The target is a Cro/Cl family transcriptional regulator from Burkholderiales: MNGIEKTIAHFKSLSGVARALNLSGYQVVQQWRESGRVPAEYCPKIEELTEGEVRCEELNDRVNWAYLRQTSVASTAVG

The starting binder is an antibody Fv: VH: EVQLVESGGGLIQPGGSLRLSCAASGLTFSRYEMHWVRQAPGKGLEWVSVLSYSGNTYYADSVKGRFTISRNNSKNTLYLQMNSLRAEDTAIYYCARFGESDSDSWGQGTLVTVSS VL: DIQMTQSPSSVSASVGDRVTITCRASQGLEDDFAWYQQKPGKAPQLLIYAASNLASGVPPRFSGSGSGTDFTLTITSLQPEDFASYYCQQDGSSFFITFGGGTKVEIK

The site centers on the target's helical stretch from L14 to L21. R19 forms salt bridges with HC E33 and LC D91, while CDR-H2 lies against F11, A20 and L49. HC and LC mark the binder's heavy and light chains, each numbered sequentially; unmarked residues belong to the target.

All structures and binding effects here are computed, not measured. Each step alters the parent sequence, meaning the best design so far.

HC R31, in CDR-H1, forms a salt bridge with E51. Should HC R31→L be considered a downgrade?

Yes, a predicted downgrade, so arginine stays. The variant cannot be placed reliably on the target. Leucine cannot pair with glutamate, but that is only a possible explanation.

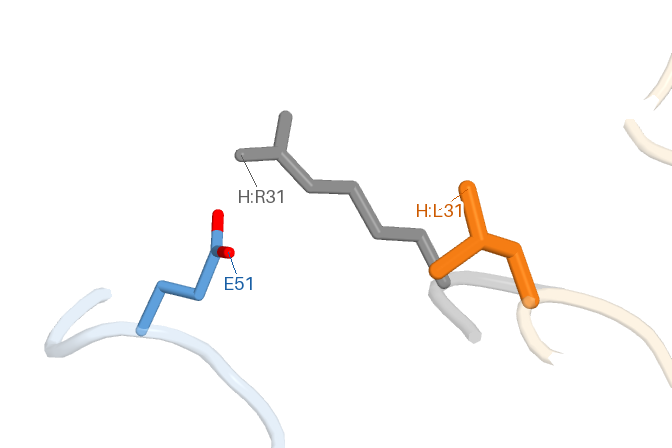
HC R31→L near E51, with the old side chain gray, the new one orange and the target's residues blue. The close-ups each come from a single predicted structure, whose polar contacts are dashed; the text goes by what most predictions agree on, which may be fewer bonds.

LC L29, in CDR-L1, has no consistent contact with the target. Does LC L29→F improve binding over the parent sequence?

Yes, predicted binding improves, and the replacement is kept. The ring only grazes Y26, but hydrogen bonds appear between the LC E30 backbone and Y26, and between HC N56 and the A20 backbone. The larger side chain may help by repositioning its loop.

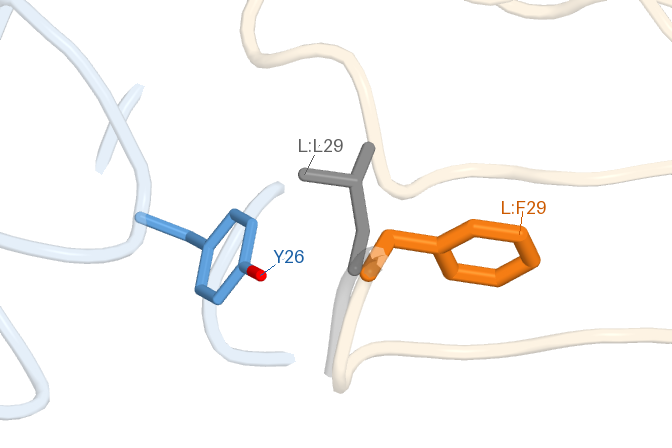
LC L29→F beside Y26, with the old binder laid onto the new pose.

HC S52, in CDR-H2, rests against R19. Would HC S52→T make the binder better?

Probably not; it is predicted to be worse and is dropped. Threonine still meets R19, but HC N56 and HC Y58 lose hydrogen bonds to the backbones of A20 and R19, respectively. The added methyl group may crowd a close fit.

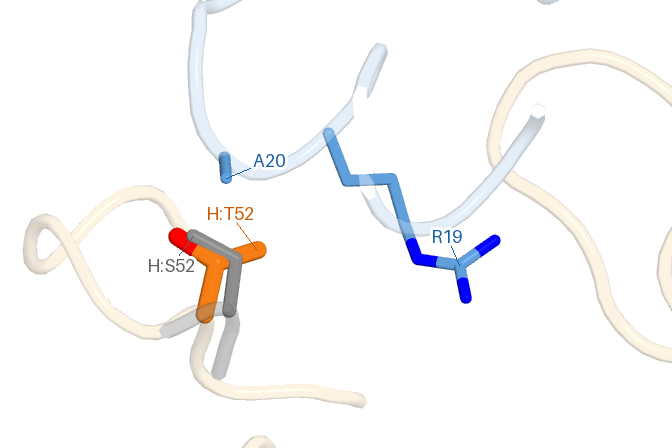
HC S52→T with R19 and A20.

HC Y53, in CDR-H2, lies against F11, G16 and A20 and hydrogen-bonds to the F11 backbone. Is HC Y53→I a downgrade?

No, a computed upgrade, and it joins the parent sequence. Isoleucine retains only the packing against F11, so the contacts do not explain the gain. A compact hydrophobic group may simply fit more comfortably.

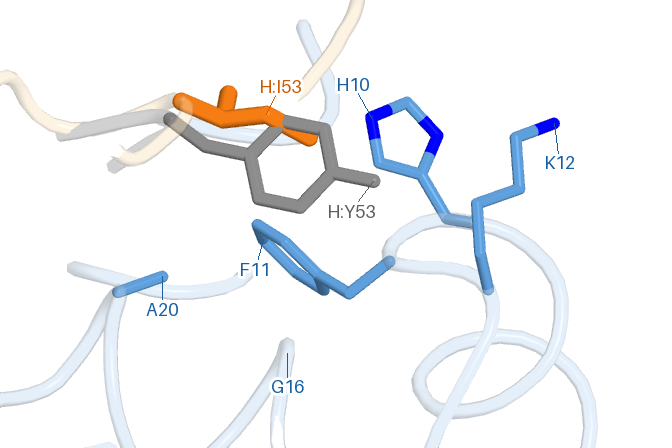
HC Y53→I among H10, F11, K12, G16 and A20.

HC S52 still sits against R19. Does HC S52→F improve binding?

No, predicted binding declines sharply, and serine stays. No dependable model of the complex emerges. If threonine is already crowded here, a phenyl ring is likely much too large.

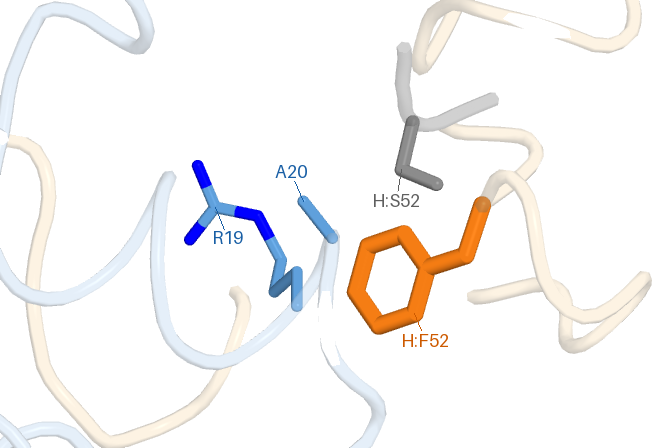
HC S52→F with R19 and A20.

In CDR-H2, HC S54 contacts A20 and L49 and hydrogen-bonds to the A20 backbone. HC Y58 leans on R19 and hydrogen-bonds to its backbone and to N22. Would HC S54→T/HC Y58→T make the binder better?

Probably not; it looks far worse in the prediction and is discarded. Its placement is uncertain. Losing the ring over R19 or adding a branch beside A20 could each be responsible.

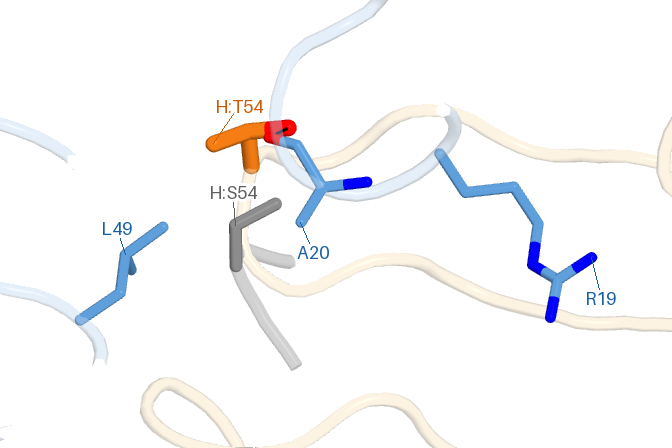
HC S54→T near R19, A20 and L49.

LC D32, in CDR-L1, brushes K12 and S13. LC D91, in CDR-L3, pairs with R19 and hydrogen-bonds through its backbone to S15. Should LC D32→S/LC D91→E count as a downgrade?

Yes, a modelled downgrade, so neither is kept. LC S32 skims S13, while LC E91 preserves the salt bridge, hydrogen-bonds to S13 and touches S15. LC F95 gains packing against A18, R19 and G25, but LC S94 loses hydrogen bonds to R19 and Y26. The longer acid may displace CDR-L3, though its effect is not isolated.

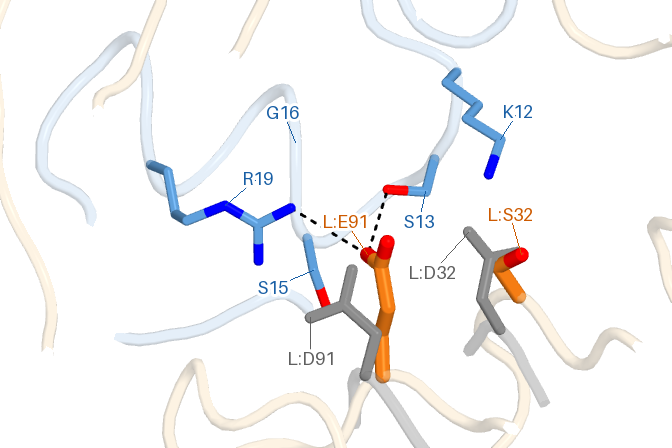
LC D32→S/LC D91→E with K12, S13, S15 and R19.

HC E33, in CDR-H1, forms a salt bridge with R19, which HC S52 also touches. HC S54 meets A20 and L49, and LC F95, in CDR-L3, grazes L23 and S24. Does HC E33→D/HC S52→Y/HC S54→M/LC F95→M improve binding?

No, computed binding falls steeply, and the parent sequence stands. There is no trustworthy arrangement to inspect. Tyrosine at HC 52 is a plausible culprit, given the phenylalanine result, but the shortened acid or either methionine could contribute.

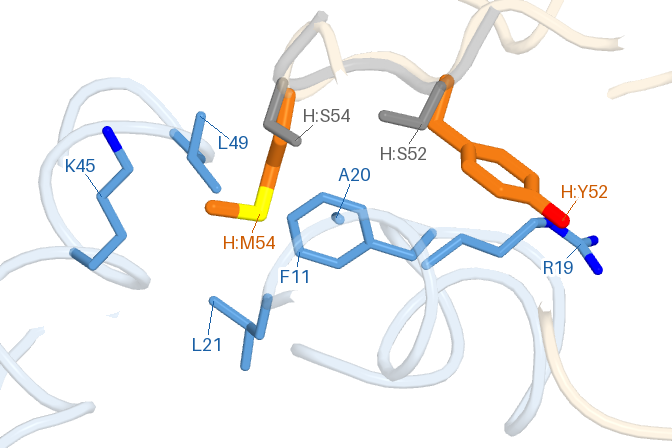
HC S52→Y/HC S54→M near F11, R19, A20 and L49, with the variant laid onto the earlier pose.

HC S54 hydrogen-bonds to the A20 backbone, and LC D91 engages R19 and S15. Would HC S54→A/LC D91→F make the binder better?

Probably not; it is modelled as worse and set aside. Alanine keeps the packing against A20 and L49 but loses the hydrogen bond. Phenylalanine keeps the backbone bond to S15 but loses the salt bridge, and LC S94 gives up its bonds to R19 and Y26. These polar losses may together account for the decline.

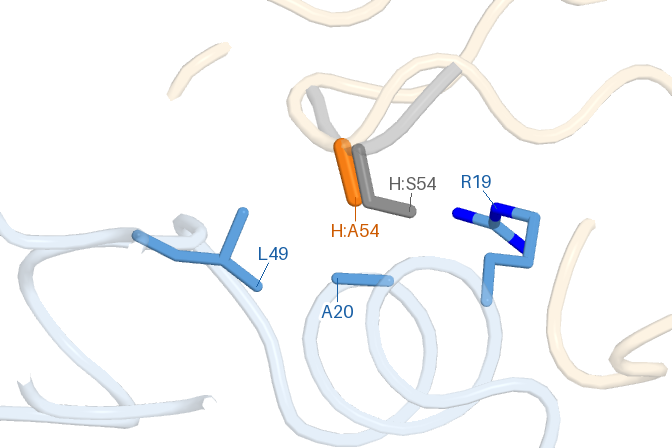
HC S54→A near R19, A20 and L49.

HC S52 touches R19, while LC E30, in CDR-L1, hydrogen-bonds to Q30 and, through its backbone, to Y26. Is HC S52→A/LC E30→S a downgrade?

No, a predicted upgrade, and both carry forward. Alanine still rests on R19, LC S30 lightly meets L14 and Y26, and LC S94 loses its bond to the Y26 backbone. The contacts offer no clear reason. Alanine may suit the hydrocarbon stem of R19, but either replacement could supply the gain.

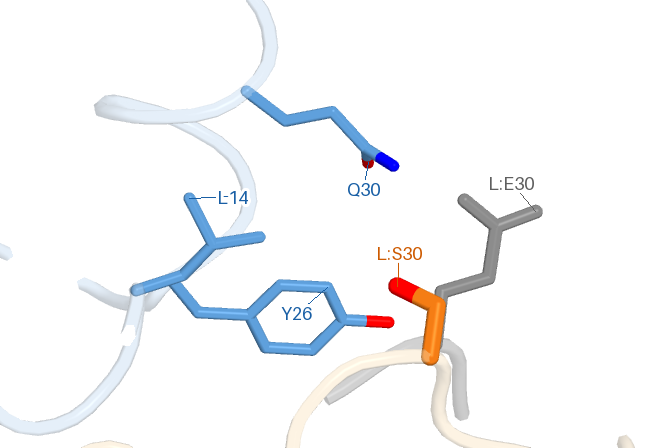
LC E30→S with L14, Y26 and Q30.

LC S30 makes only glancing contact with L14 and Y26. Does LC S30→N improve binding?

No, predicted binding is on a par, so serine remains. Asparagine sits more firmly against both residues and restores the backbone bond to Y26. The cost of shielding its amide from water may offset these gains.

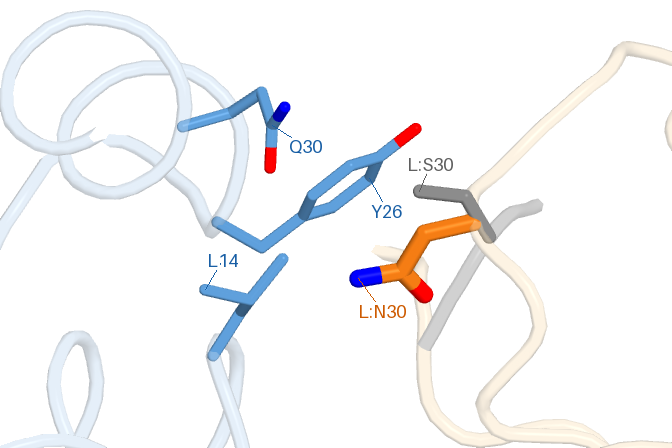
LC S30→N with L14, Y26 and Q30.

HC A52 rests on R19, LC F29 brushes Y26, LC S30 skims L14 and Y26, and LC S94, in CDR-L3, lies against G25. Would HC A52→S/LC F29→L/LC S30→D/LC S94→G make the binder better?

Probably not; the prediction is much worse, and none is retained. HC S52 still meets R19, LC L29 loses contact, LC D30 rests against L14, and LC G94 grazes S15, R19 and Y26. LC F95 gains contact with S24, while LC D91 loses its backbone bond to S15. Undoing the helpful phenylalanine probably contributes, and glycine may loosen CDR-L3.

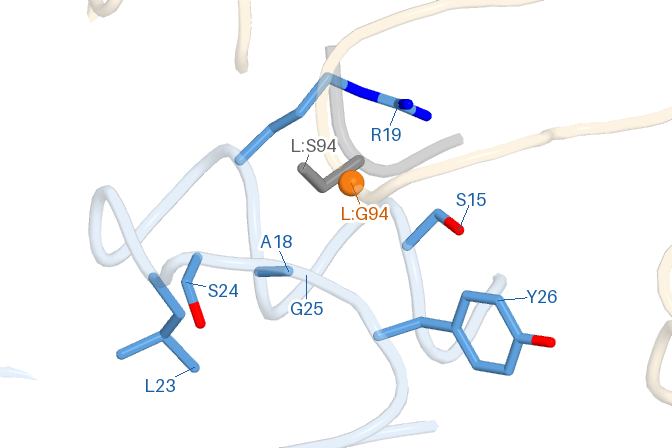
LC S94→G near S15, R19, G25 and Y26.

HC Y58 covers R19 and hydrogen-bonds to its backbone and to N22, while LC D32 now has no consistent contact. In CDR-L3, the LC S93 backbone bonds to R19, and LC F95 brushes R19, N22 and L23. Should HC Y58→F/LC D32→R/LC S93→G/LC F95→E be considered a downgrade?

No, a computed upgrade, which becomes the parent sequence. HC F58 keeps the R19 packing without the hydrogen bonds, and neither LC G93 nor LC E95 holds a contact. LC R32 settles against S13 despite the nearby positive charge of R19, and LC D31 gains contact with Y26. Better CDR-L1 packing may outweigh the losses, but no single replacement can be credited.

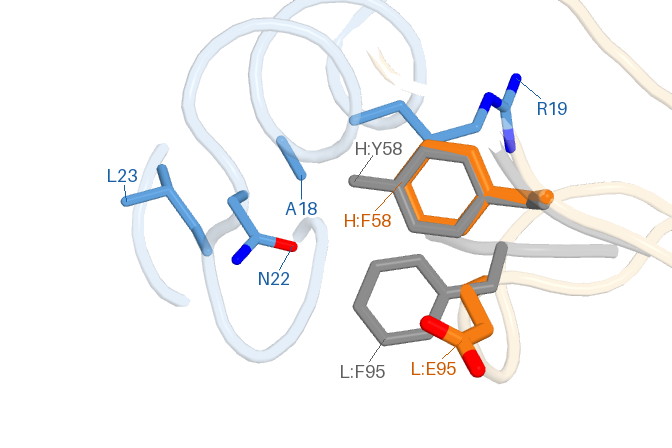
HC Y58→F/LC F95→E with A18, R19, N22 and L23.

HC A52 presses against R19. Does HC A52→G improve binding?

No, modelled binding drops greatly, and alanine stays. Glycine makes no lasting contact with the target. Removing the methyl group likely leaves a gap beside R19 or makes the loop too flexible.

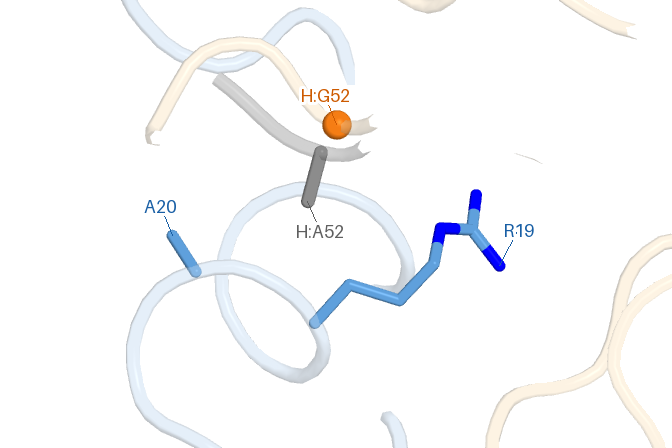
HC A52→G with R19 and A20.

HC G99, in CDR-H3, has no regular partner on the target. Would HC G99→T make the binder better?

Probably not; it is predicted to be worse, so glycine remains. Threonine finds no partner either, leaving the decline unexplained by contacts. The loop may need a backbone shape that glycine adopts more easily.

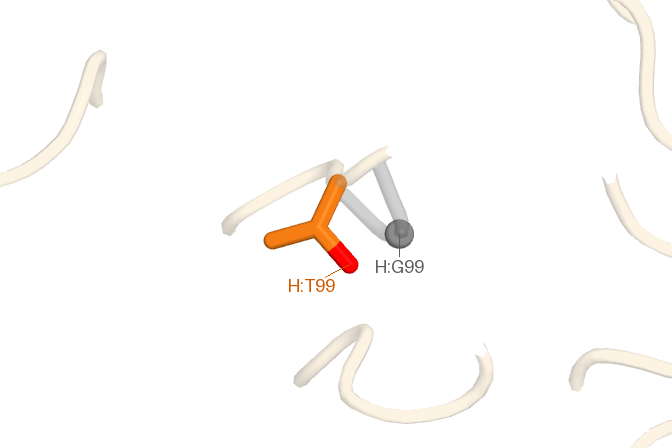
A close-up of HC G99→T.

HC R31 now only grazes K12, while HC S54 still meets A20 and L49 and bonds to the A20 backbone. Is HC R31→K/HC S54→G a downgrade?

No, essentially a lateral move in the prediction, and the parent sequence is unchanged. Lysine has no consistent contact, and glycine just brushes L49. The serine's hydrogen bond therefore seems dispensable, at least in this pairing.

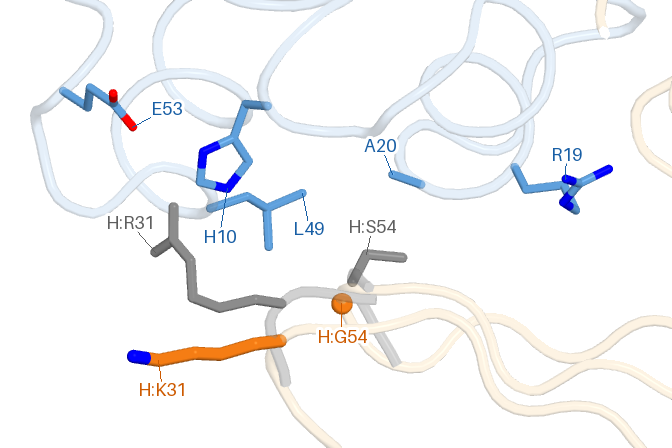
HC R31→K/HC S54→G with H10, R19, A20, L49 and E53.

The best design overall carries HC S52→A/HC Y53→I/HC Y58→F and LC L29→F/LC E30→S/LC D32→R/LC S93→G/LC F95→E. It is predicted to bind far better than the start, with a confidently modelled interface.

Its sequence is: VH: EVQLVESGGGLIQPGGSLRLSCAASGLTFSRYEMHWVRQAPGKGLEWVSVLAISGNTFYADSVKGRFTISRNNSKNTLYLQMNSLRAEDTAIYYCARFGESDSDSWGQGTLVTVSS VL: DIQMTQSPSSVSASVGDRVTITCRASQGFSDRFAWYQQKPGKAPQLLIYAASNLASGVPPRFSGSGSGTDFTLTITSLQPEDFASYYCQQDGGSEFITFGGGTKVEIK

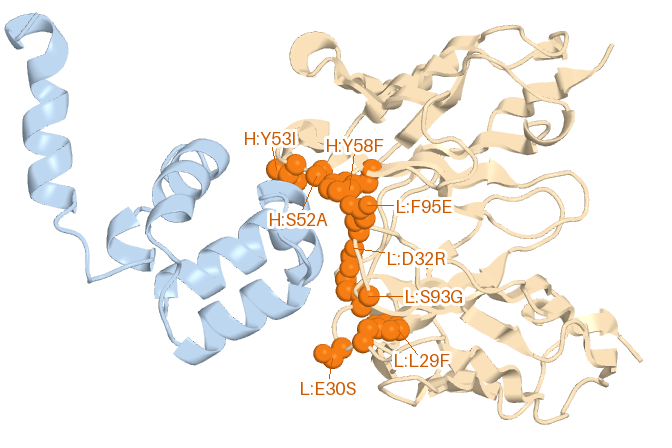
The whole final complex, with the target pale blue, the binder pale orange and the side chains that differ from the start as orange spheres.

What does this target want from a binder?

The predictions favor enclosing R19, with acids at HC 33 and LC 91 for its charge, and an aromatic ring at HC 58 and a small side chain at HC 52 for packing. HC 52 gives the clearest lesson: alanine or serine fits, threonine is worse, and phenylalanine or glycine is far worse.

Around that center, they favor isoleucine over tyrosine at HC 53 against F11, a small residue at HC 54 beside A20 and L49, and HC N56 bonding to the backbones of R19 and A20. HC Y32 and HC E100 rest against K12. On the light chain, LC F29 and LC S30 meet Y26, LC D31 engages L14, S15 and Y26, and LC R32 lies against S13.

The predictions discourage leucine at HC 31 and threonine at HC 99. Changing the acids around R19 or removing the HC 58 ring also looks risky, though that evidence comes only from combined replacements. Extra contacts alone are a poor guide, since several predicted gains come with hydrogen bonds lost.